Researcher: The target is a discoidin domain-containing protein from an unclassified Streptomyces, possibly just one domain of it.

Target sequence: MAREQIKTVTASSNAAGFEPAKAFDEDITFGTGWSASSPAVPQTLTAELTAAHNLNGVRIHWGKDSSWYTFDLQTSTDGATWNTVFSGLTRAGQYTLPEVCTAKDVRQIRVVVTQVSGGGAQTIAGIAEVILYGTPA

Starting minibinder: QLPRAIITDDGKIITIDGIKYFVDPDAIPIEFDGDITVYLARDKNGNAFNIAVRKTKKPNVFDALDVKEVKLAN

Modeller: Every structure and binding effect discussed here is predicted by computation, not measured.

Researcher: Would changing the binder's leucine 40 to isoleucine hurt its grip on the target?

Modeller: Yes, it is predicted to weaken binding. Both side chains rest against target Val100, and binder Ile28 and Ile30 even gain contacts, so the contacts don't explain the loss. Isoleucine's branch near the backbone may fit less well.

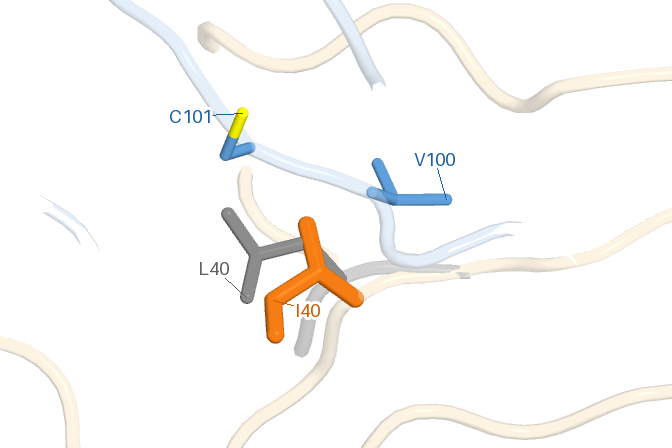
Leucine 40 to isoleucine beside Val100 and Cys101, with the old side chain gray, the new one orange and target residues blue. Each close-up shows one of several predicted models, with close polar atoms joined by dashes; some don't hold up in repeat predictions, and the text doesn't count them.

Researcher: How would tyrosine 39 to proline change the interaction?

Modeller: It would greatly weaken predicted binding, leaving no reliable placement for the binder. Tyr39 only grazes target Val100, but proline lacks a backbone NH and probably distorts the strand carrying binder Val38 and Leu40.

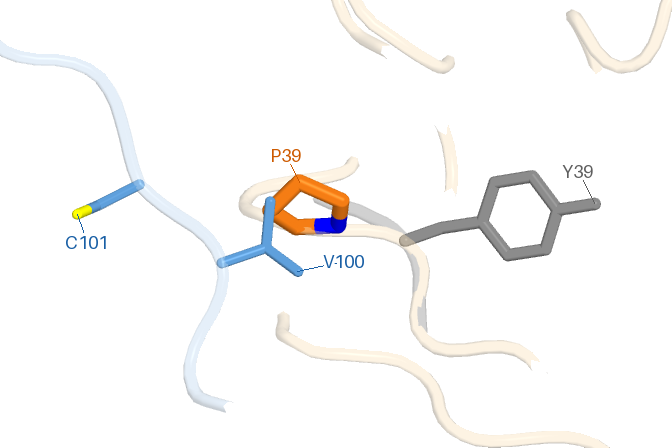
Tyrosine 39 to proline, laid onto the parent's pose, near target Val100 and Cys101.

Researcher: Would you expect asparagine 50 to lysine to destabilise the complex?

Modeller: Yes, severely: no dependable complex is predicted. Binder Asn50 lies against target Glu99 and hydrogen-bonds to the backbone of Val100. Lysine could in principle pair with the glutamate, but is probably too long to reproduce that bond.

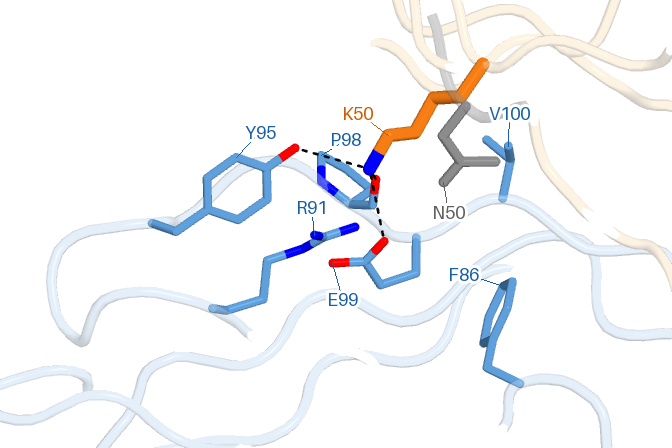
Asparagine 50 to lysine, with target residues including Pro98, Glu99 and Val100.

Researcher: Would isoleucine 30 to methionine loosen the binder's hold?

Modeller: Yes, the prediction is weaker binding. Methionine keeps isoleucine's contacts with target Pro98, Val100 and Tyr133, and binder Ile28 gains one with Asn56. However, binder Asn50 loses touch with Glu99, and Asp66 loses its hydrogen bond to Tyr95. The more flexible side chain may seat the binder differently.

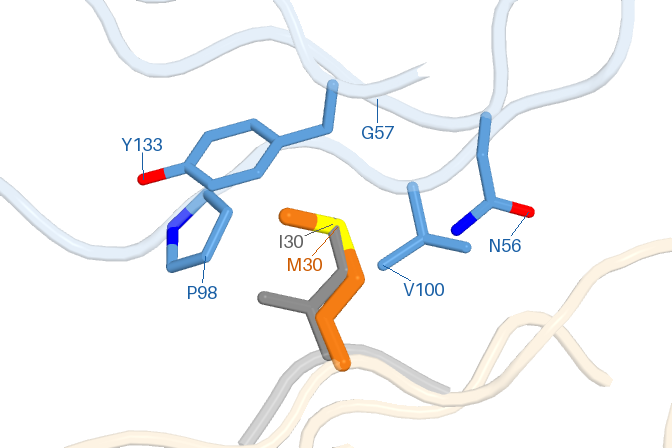
Isoleucine 30 to methionine, with target residues including Pro98, Val100 and Tyr133.

Researcher: What would aspartate 66 to proline do to the interaction?

Modeller: It likely wouldn't change it. The hydrogen bond to target Tyr95 goes, and proline makes no lasting contact in its place, which suggests the bond is dispensable. The parent stays.

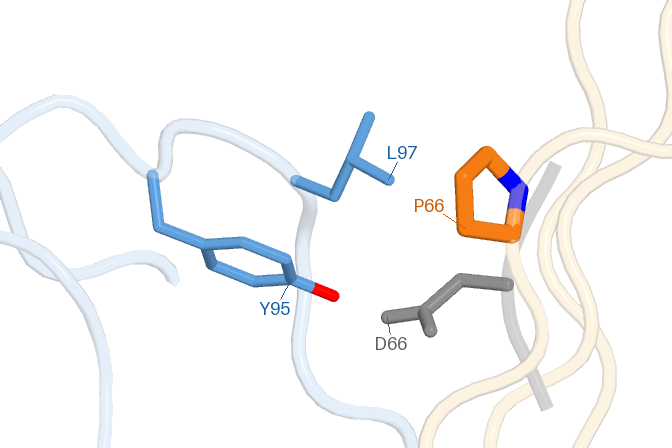
Aspartate 66 to proline near target Tyr95 and Leu97.

Researcher: Would aspartate 26 to histidine destabilise the complex?

Modeller: No, predicted stability stays about the same. Either residue only brushes target Thr102 from a binder loop, so its charge and shape probably matter little.

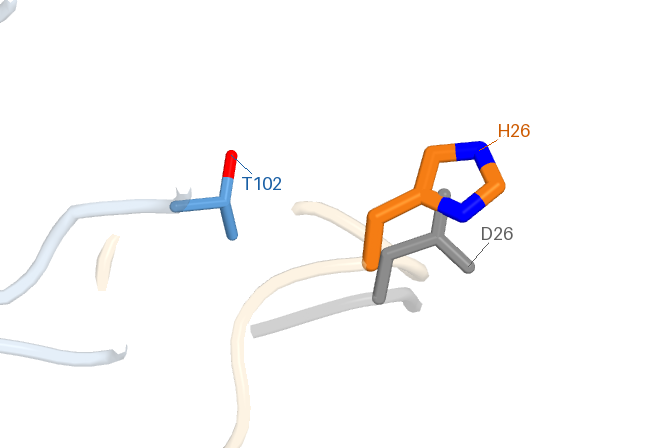
Aspartate 26 to histidine near target Thr102.

Researcher: Would alanine 73 to arginine hurt the grip?

Modeller: No, binding is expected to hold steady. Near the binder's C-terminus, arginine still lies against target Thr84, though alanine's backbone hydrogen bond to that residue is lost. With no net gain, the substitution is not kept.

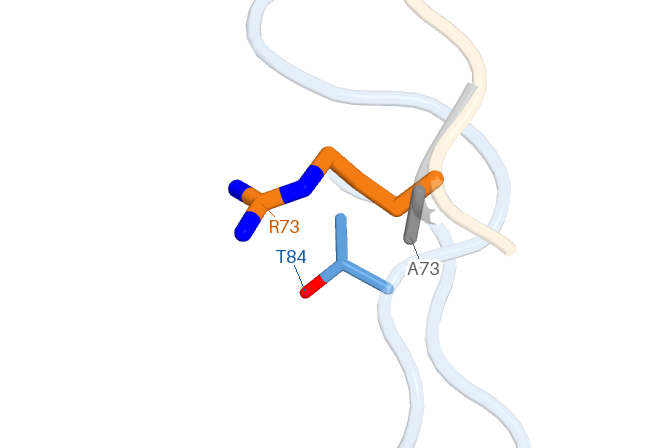
Alanine 73 to arginine beside target Thr84.

Researcher: How would aspartate 66 to alanine affect binding?

Modeller: It is predicted to strengthen it, and this mutant becomes the parent. Alanine gives up the hydrogen bond and lightly touches target Tyr95 and Leu97, while binder Ile28 settles against Asn56. Shedding a charge beside these largely nonpolar side chains may help. Proline sheds it too, but its constraint on the strand might cancel the benefit.

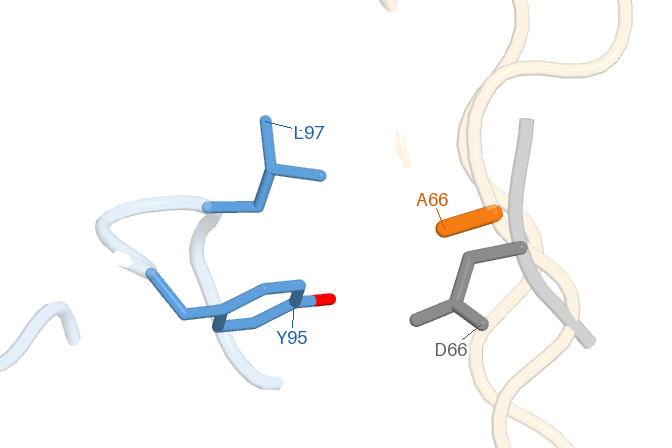
Aspartate 66 to alanine near target Tyr95 and Leu97.

Researcher: Would you expect valine 38 to tryptophan to destabilise the complex?

Modeller: Yes, greatly, and the prediction no longer settles on a binding arrangement. Binder Val38 fits against target Pro98 and Val100, where there is probably no room for an indole ring.

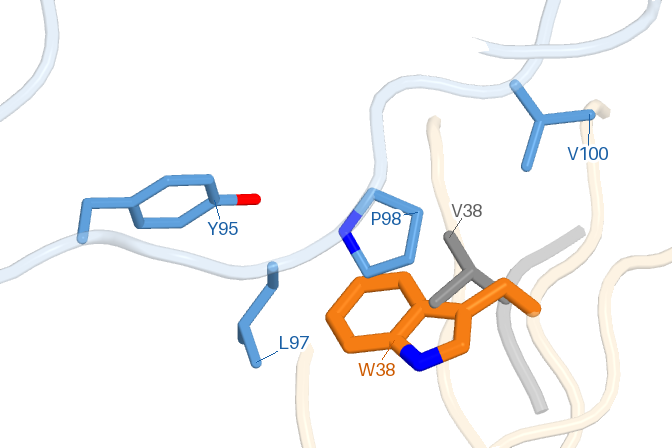
Valine 38 to tryptophan, with target Tyr95, Leu97, Pro98 and Val100.

Researcher: Would leucine 40 to aspartate cost the binder its grip?

Modeller: Yes, predicted binding falls sharply, with no trustworthy docked position. Leucine covers target Val100 with hydrocarbon. Aspartate would put a charge there, which is costly to shield from water.

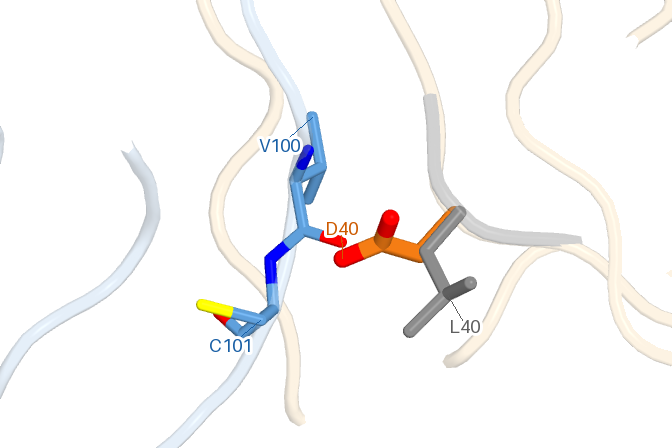
Leucine 40 to aspartate, laid onto the parent's pose, near target Val100 and Cys101.

Researcher: How would asparagine 50 to tyrosine change the interaction?

Modeller: It would be far weaker in the prediction, and the binder's placement becomes uncertain. Like lysine, tyrosine is larger than asparagine and probably cannot fit beside target Glu99 while bonding to the Val100 backbone.

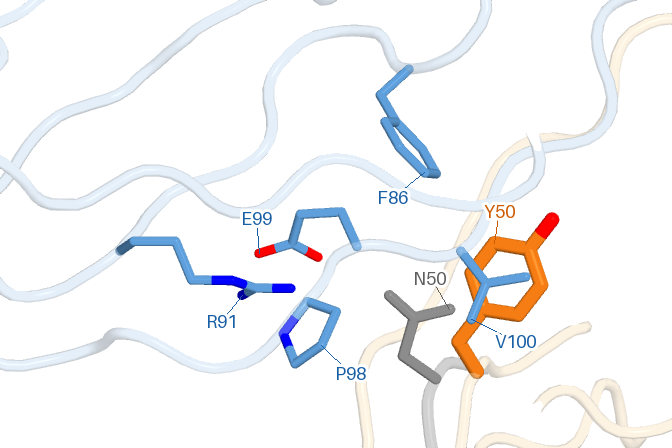
Asparagine 50 to tyrosine, with target residues including Pro98, Glu99 and Val100.

Researcher: Would leucine 40 to asparagine make the complex less stable?

Modeller: Yes, much less, with no convincing complex predicted. Asparagine is neutral, so aspartate's charge is unlikely to be the whole problem. Target Val100 seems to need a nonpolar partner here, preferably leucine-shaped.

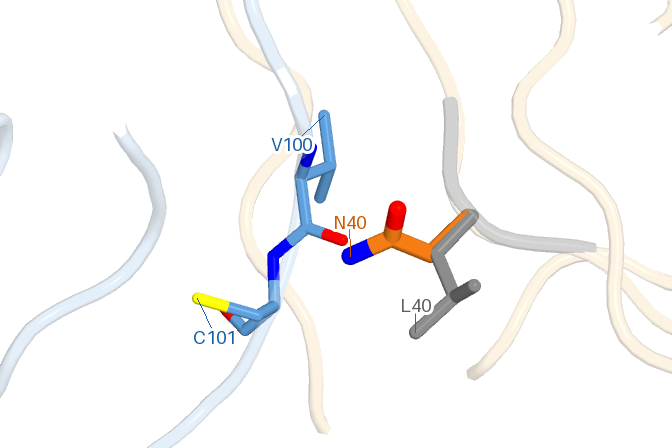
Leucine 40 to asparagine, overlaid on the parent's pose, near target Val100 and Cys101.

Researcher: Would valine 38 to glutamate hurt the grip?

Modeller: Yes, it is predicted to weaken binding greatly. Glutamate still touches target Pro98 and Val100, and binder Asp33 gains a salt bridge to target Arg59. A carboxylate against that nonpolar patch probably costs more than the bridge returns.

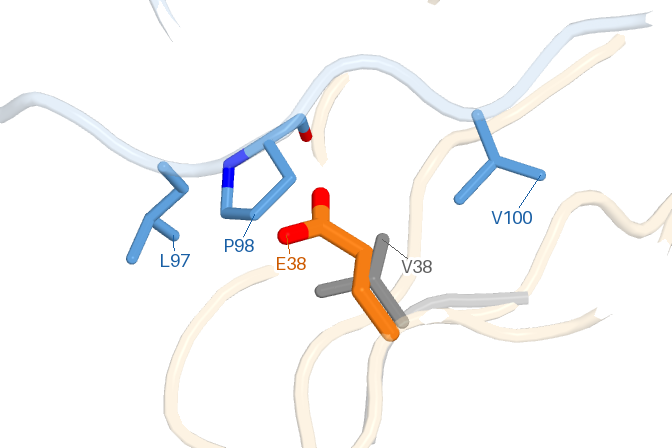
Valine 38 to glutamate, with target Leu97, Pro98 and Val100.

Researcher: What would leucine 72 to isoleucine do?

Modeller: It likely wouldn't change binding, so the parent stays. Both lean on target Phe86, and this binder loop appears to accept either hydrophobic shape.

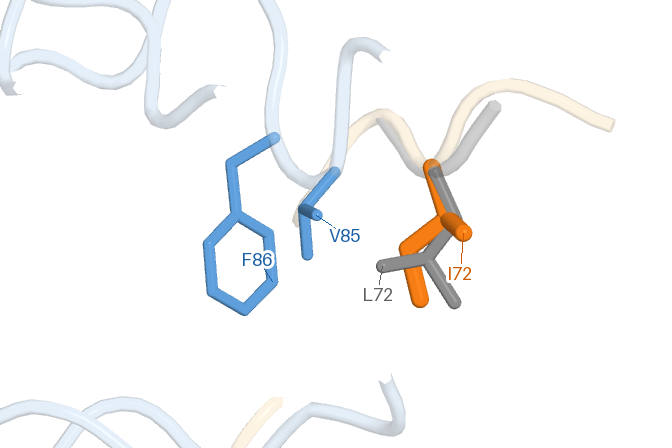
Leucine 72 to isoleucine beside target Val85 and Phe86.

Researcher: Would you expect alanine 73 to glycine to destabilise the complex?

Modeller: No, the complex is likely stabilised, and this mutant is the new parent. In the previous parent, Ala73 simply rests on target Thr84. Glycine trades that for a backbone hydrogen bond with Val85. Its flexibility may let the tail align with the target strand in a way alanine and arginine do not.

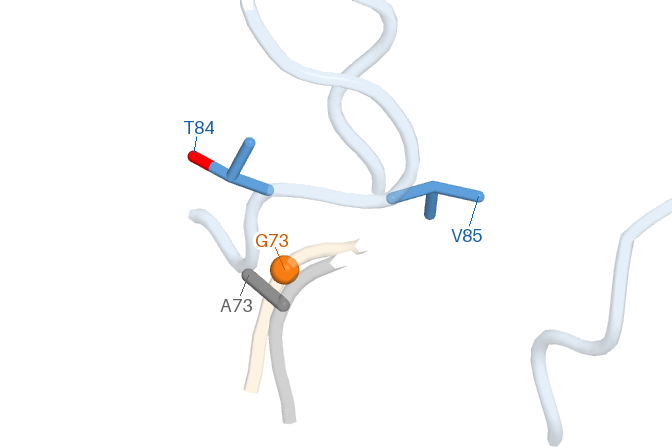
Alanine 73 to glycine beside target Thr84 and Val85.

Researcher: Would valine 38 to serine weaken the hold?

Modeller: No, predicted binding holds steady, and valine stays. Serine scarcely reaches target Pro98 and Val100, but binder Ile30 gains contact with Asn56, and the bridge from binder Asp33 to Arg59 appears again. These may compensate. Given tryptophan and glutamate, being small and uncharged seems to matter most here.

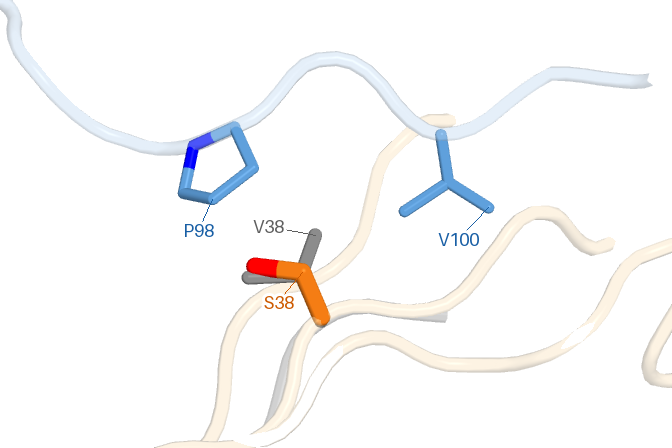
Valine 38 to serine near target Pro98 and Val100.

Researcher: How would lysine 20 to glutamate change the interaction?

Modeller: It likely wouldn't. On this binder strand, neither residue keeps any contact with the target, so the reversed charge has no partner to affect.

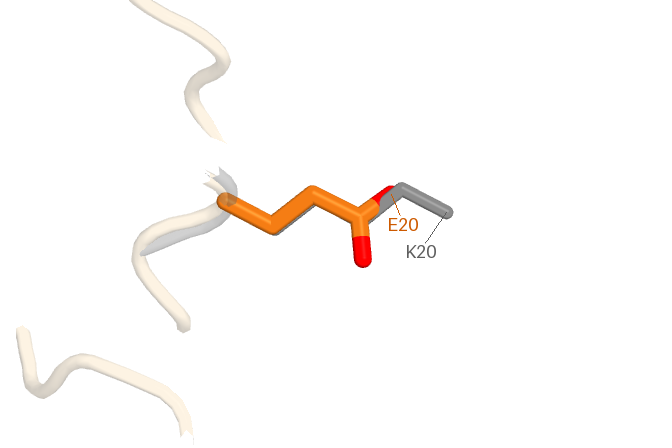
Lysine 20 to glutamate, with no target residue close enough to draw.

Researcher: Would isoleucine 19 to valine destabilise the complex?

Modeller: No, stability likely stays the same. The substitution trims a side chain that has no sustained contact with the target before or after.

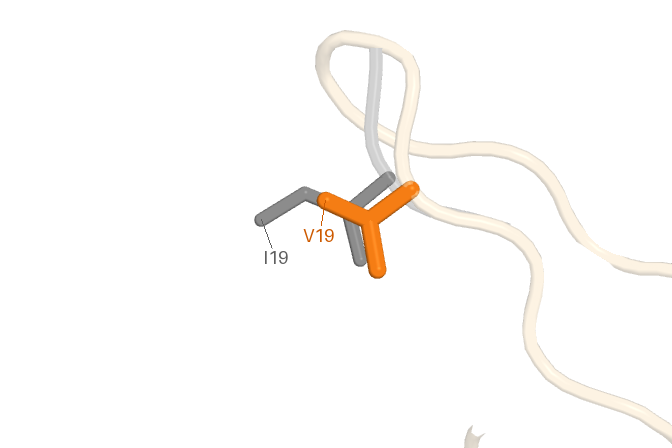
Isoleucine 19 to valine, with no target residue near enough to show.

Researcher: Would lysine 57 to aspartate hurt the grip?

Modeller: No, binding is expected to hold. This binder loop position stays clear of the target with either charge, and the parent is retained.

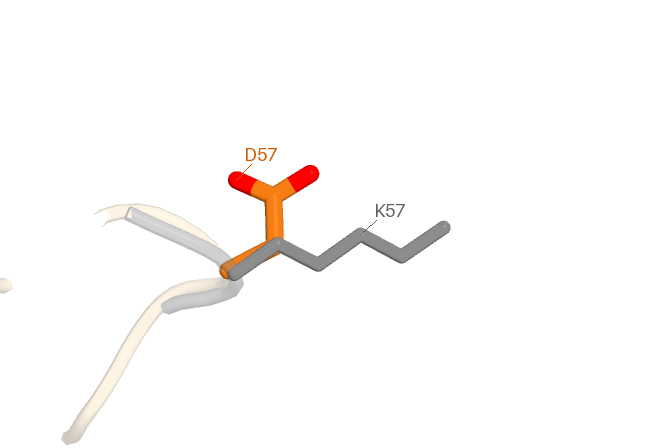
Lysine 57 to aspartate, with no target residue within drawing range.

Researcher: Which design comes out best overall?

Modeller: The one carrying aspartate 66 to alanine and alanine 73 to glycine. It is predicted to bind far better than the start, with a confidently modelled interface.

Final sequence: QLPRAIITDDGKIITIDGIKYFVDPDAIPIEFDGDITVYLARDKNGNAFNIAVRKTKKPNVFDALAVKEVKLGN

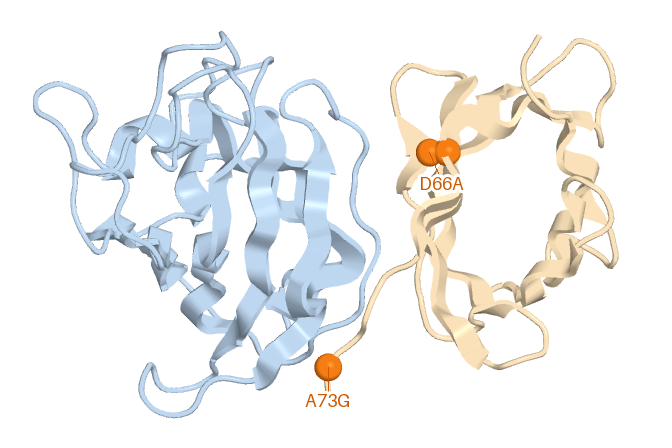
The final complex, with the target pale blue, the binder pale orange and the changed positions 66 and 73 as orange spheres.

Researcher: What does this target want from a binder?

Modeller: The predictions favor nonpolar cover for target Pro98 and Val100, supplied by binder Ile30, Val38 and Leu40, with Phe32 extending it to Leu97 and Arg59. Isoleucine beats methionine at 30, leucine is preferred at 40, and 38 should be small and uncharged. Asn50 adds a short polar side chain that bonds to the Val100 backbone.

Around that core, binder Ile28 bonds through its backbone to target Asn56, and Lys68 lies against Arg91 and Tyr95. In the tail, hydrophobic Val70 and Leu72 cover target Phe86, while Lys71 and Gly73 pair backbones with Ser87 and Val85. Alanine is favored at 66 and glycine at 73.

The predictions argue against proline at 39, bulk or negative charge at 38, polar residues at 40, and large replacements at 50. The substitutions tried at binder positions 19, 20, 26 and 57 make little predicted difference.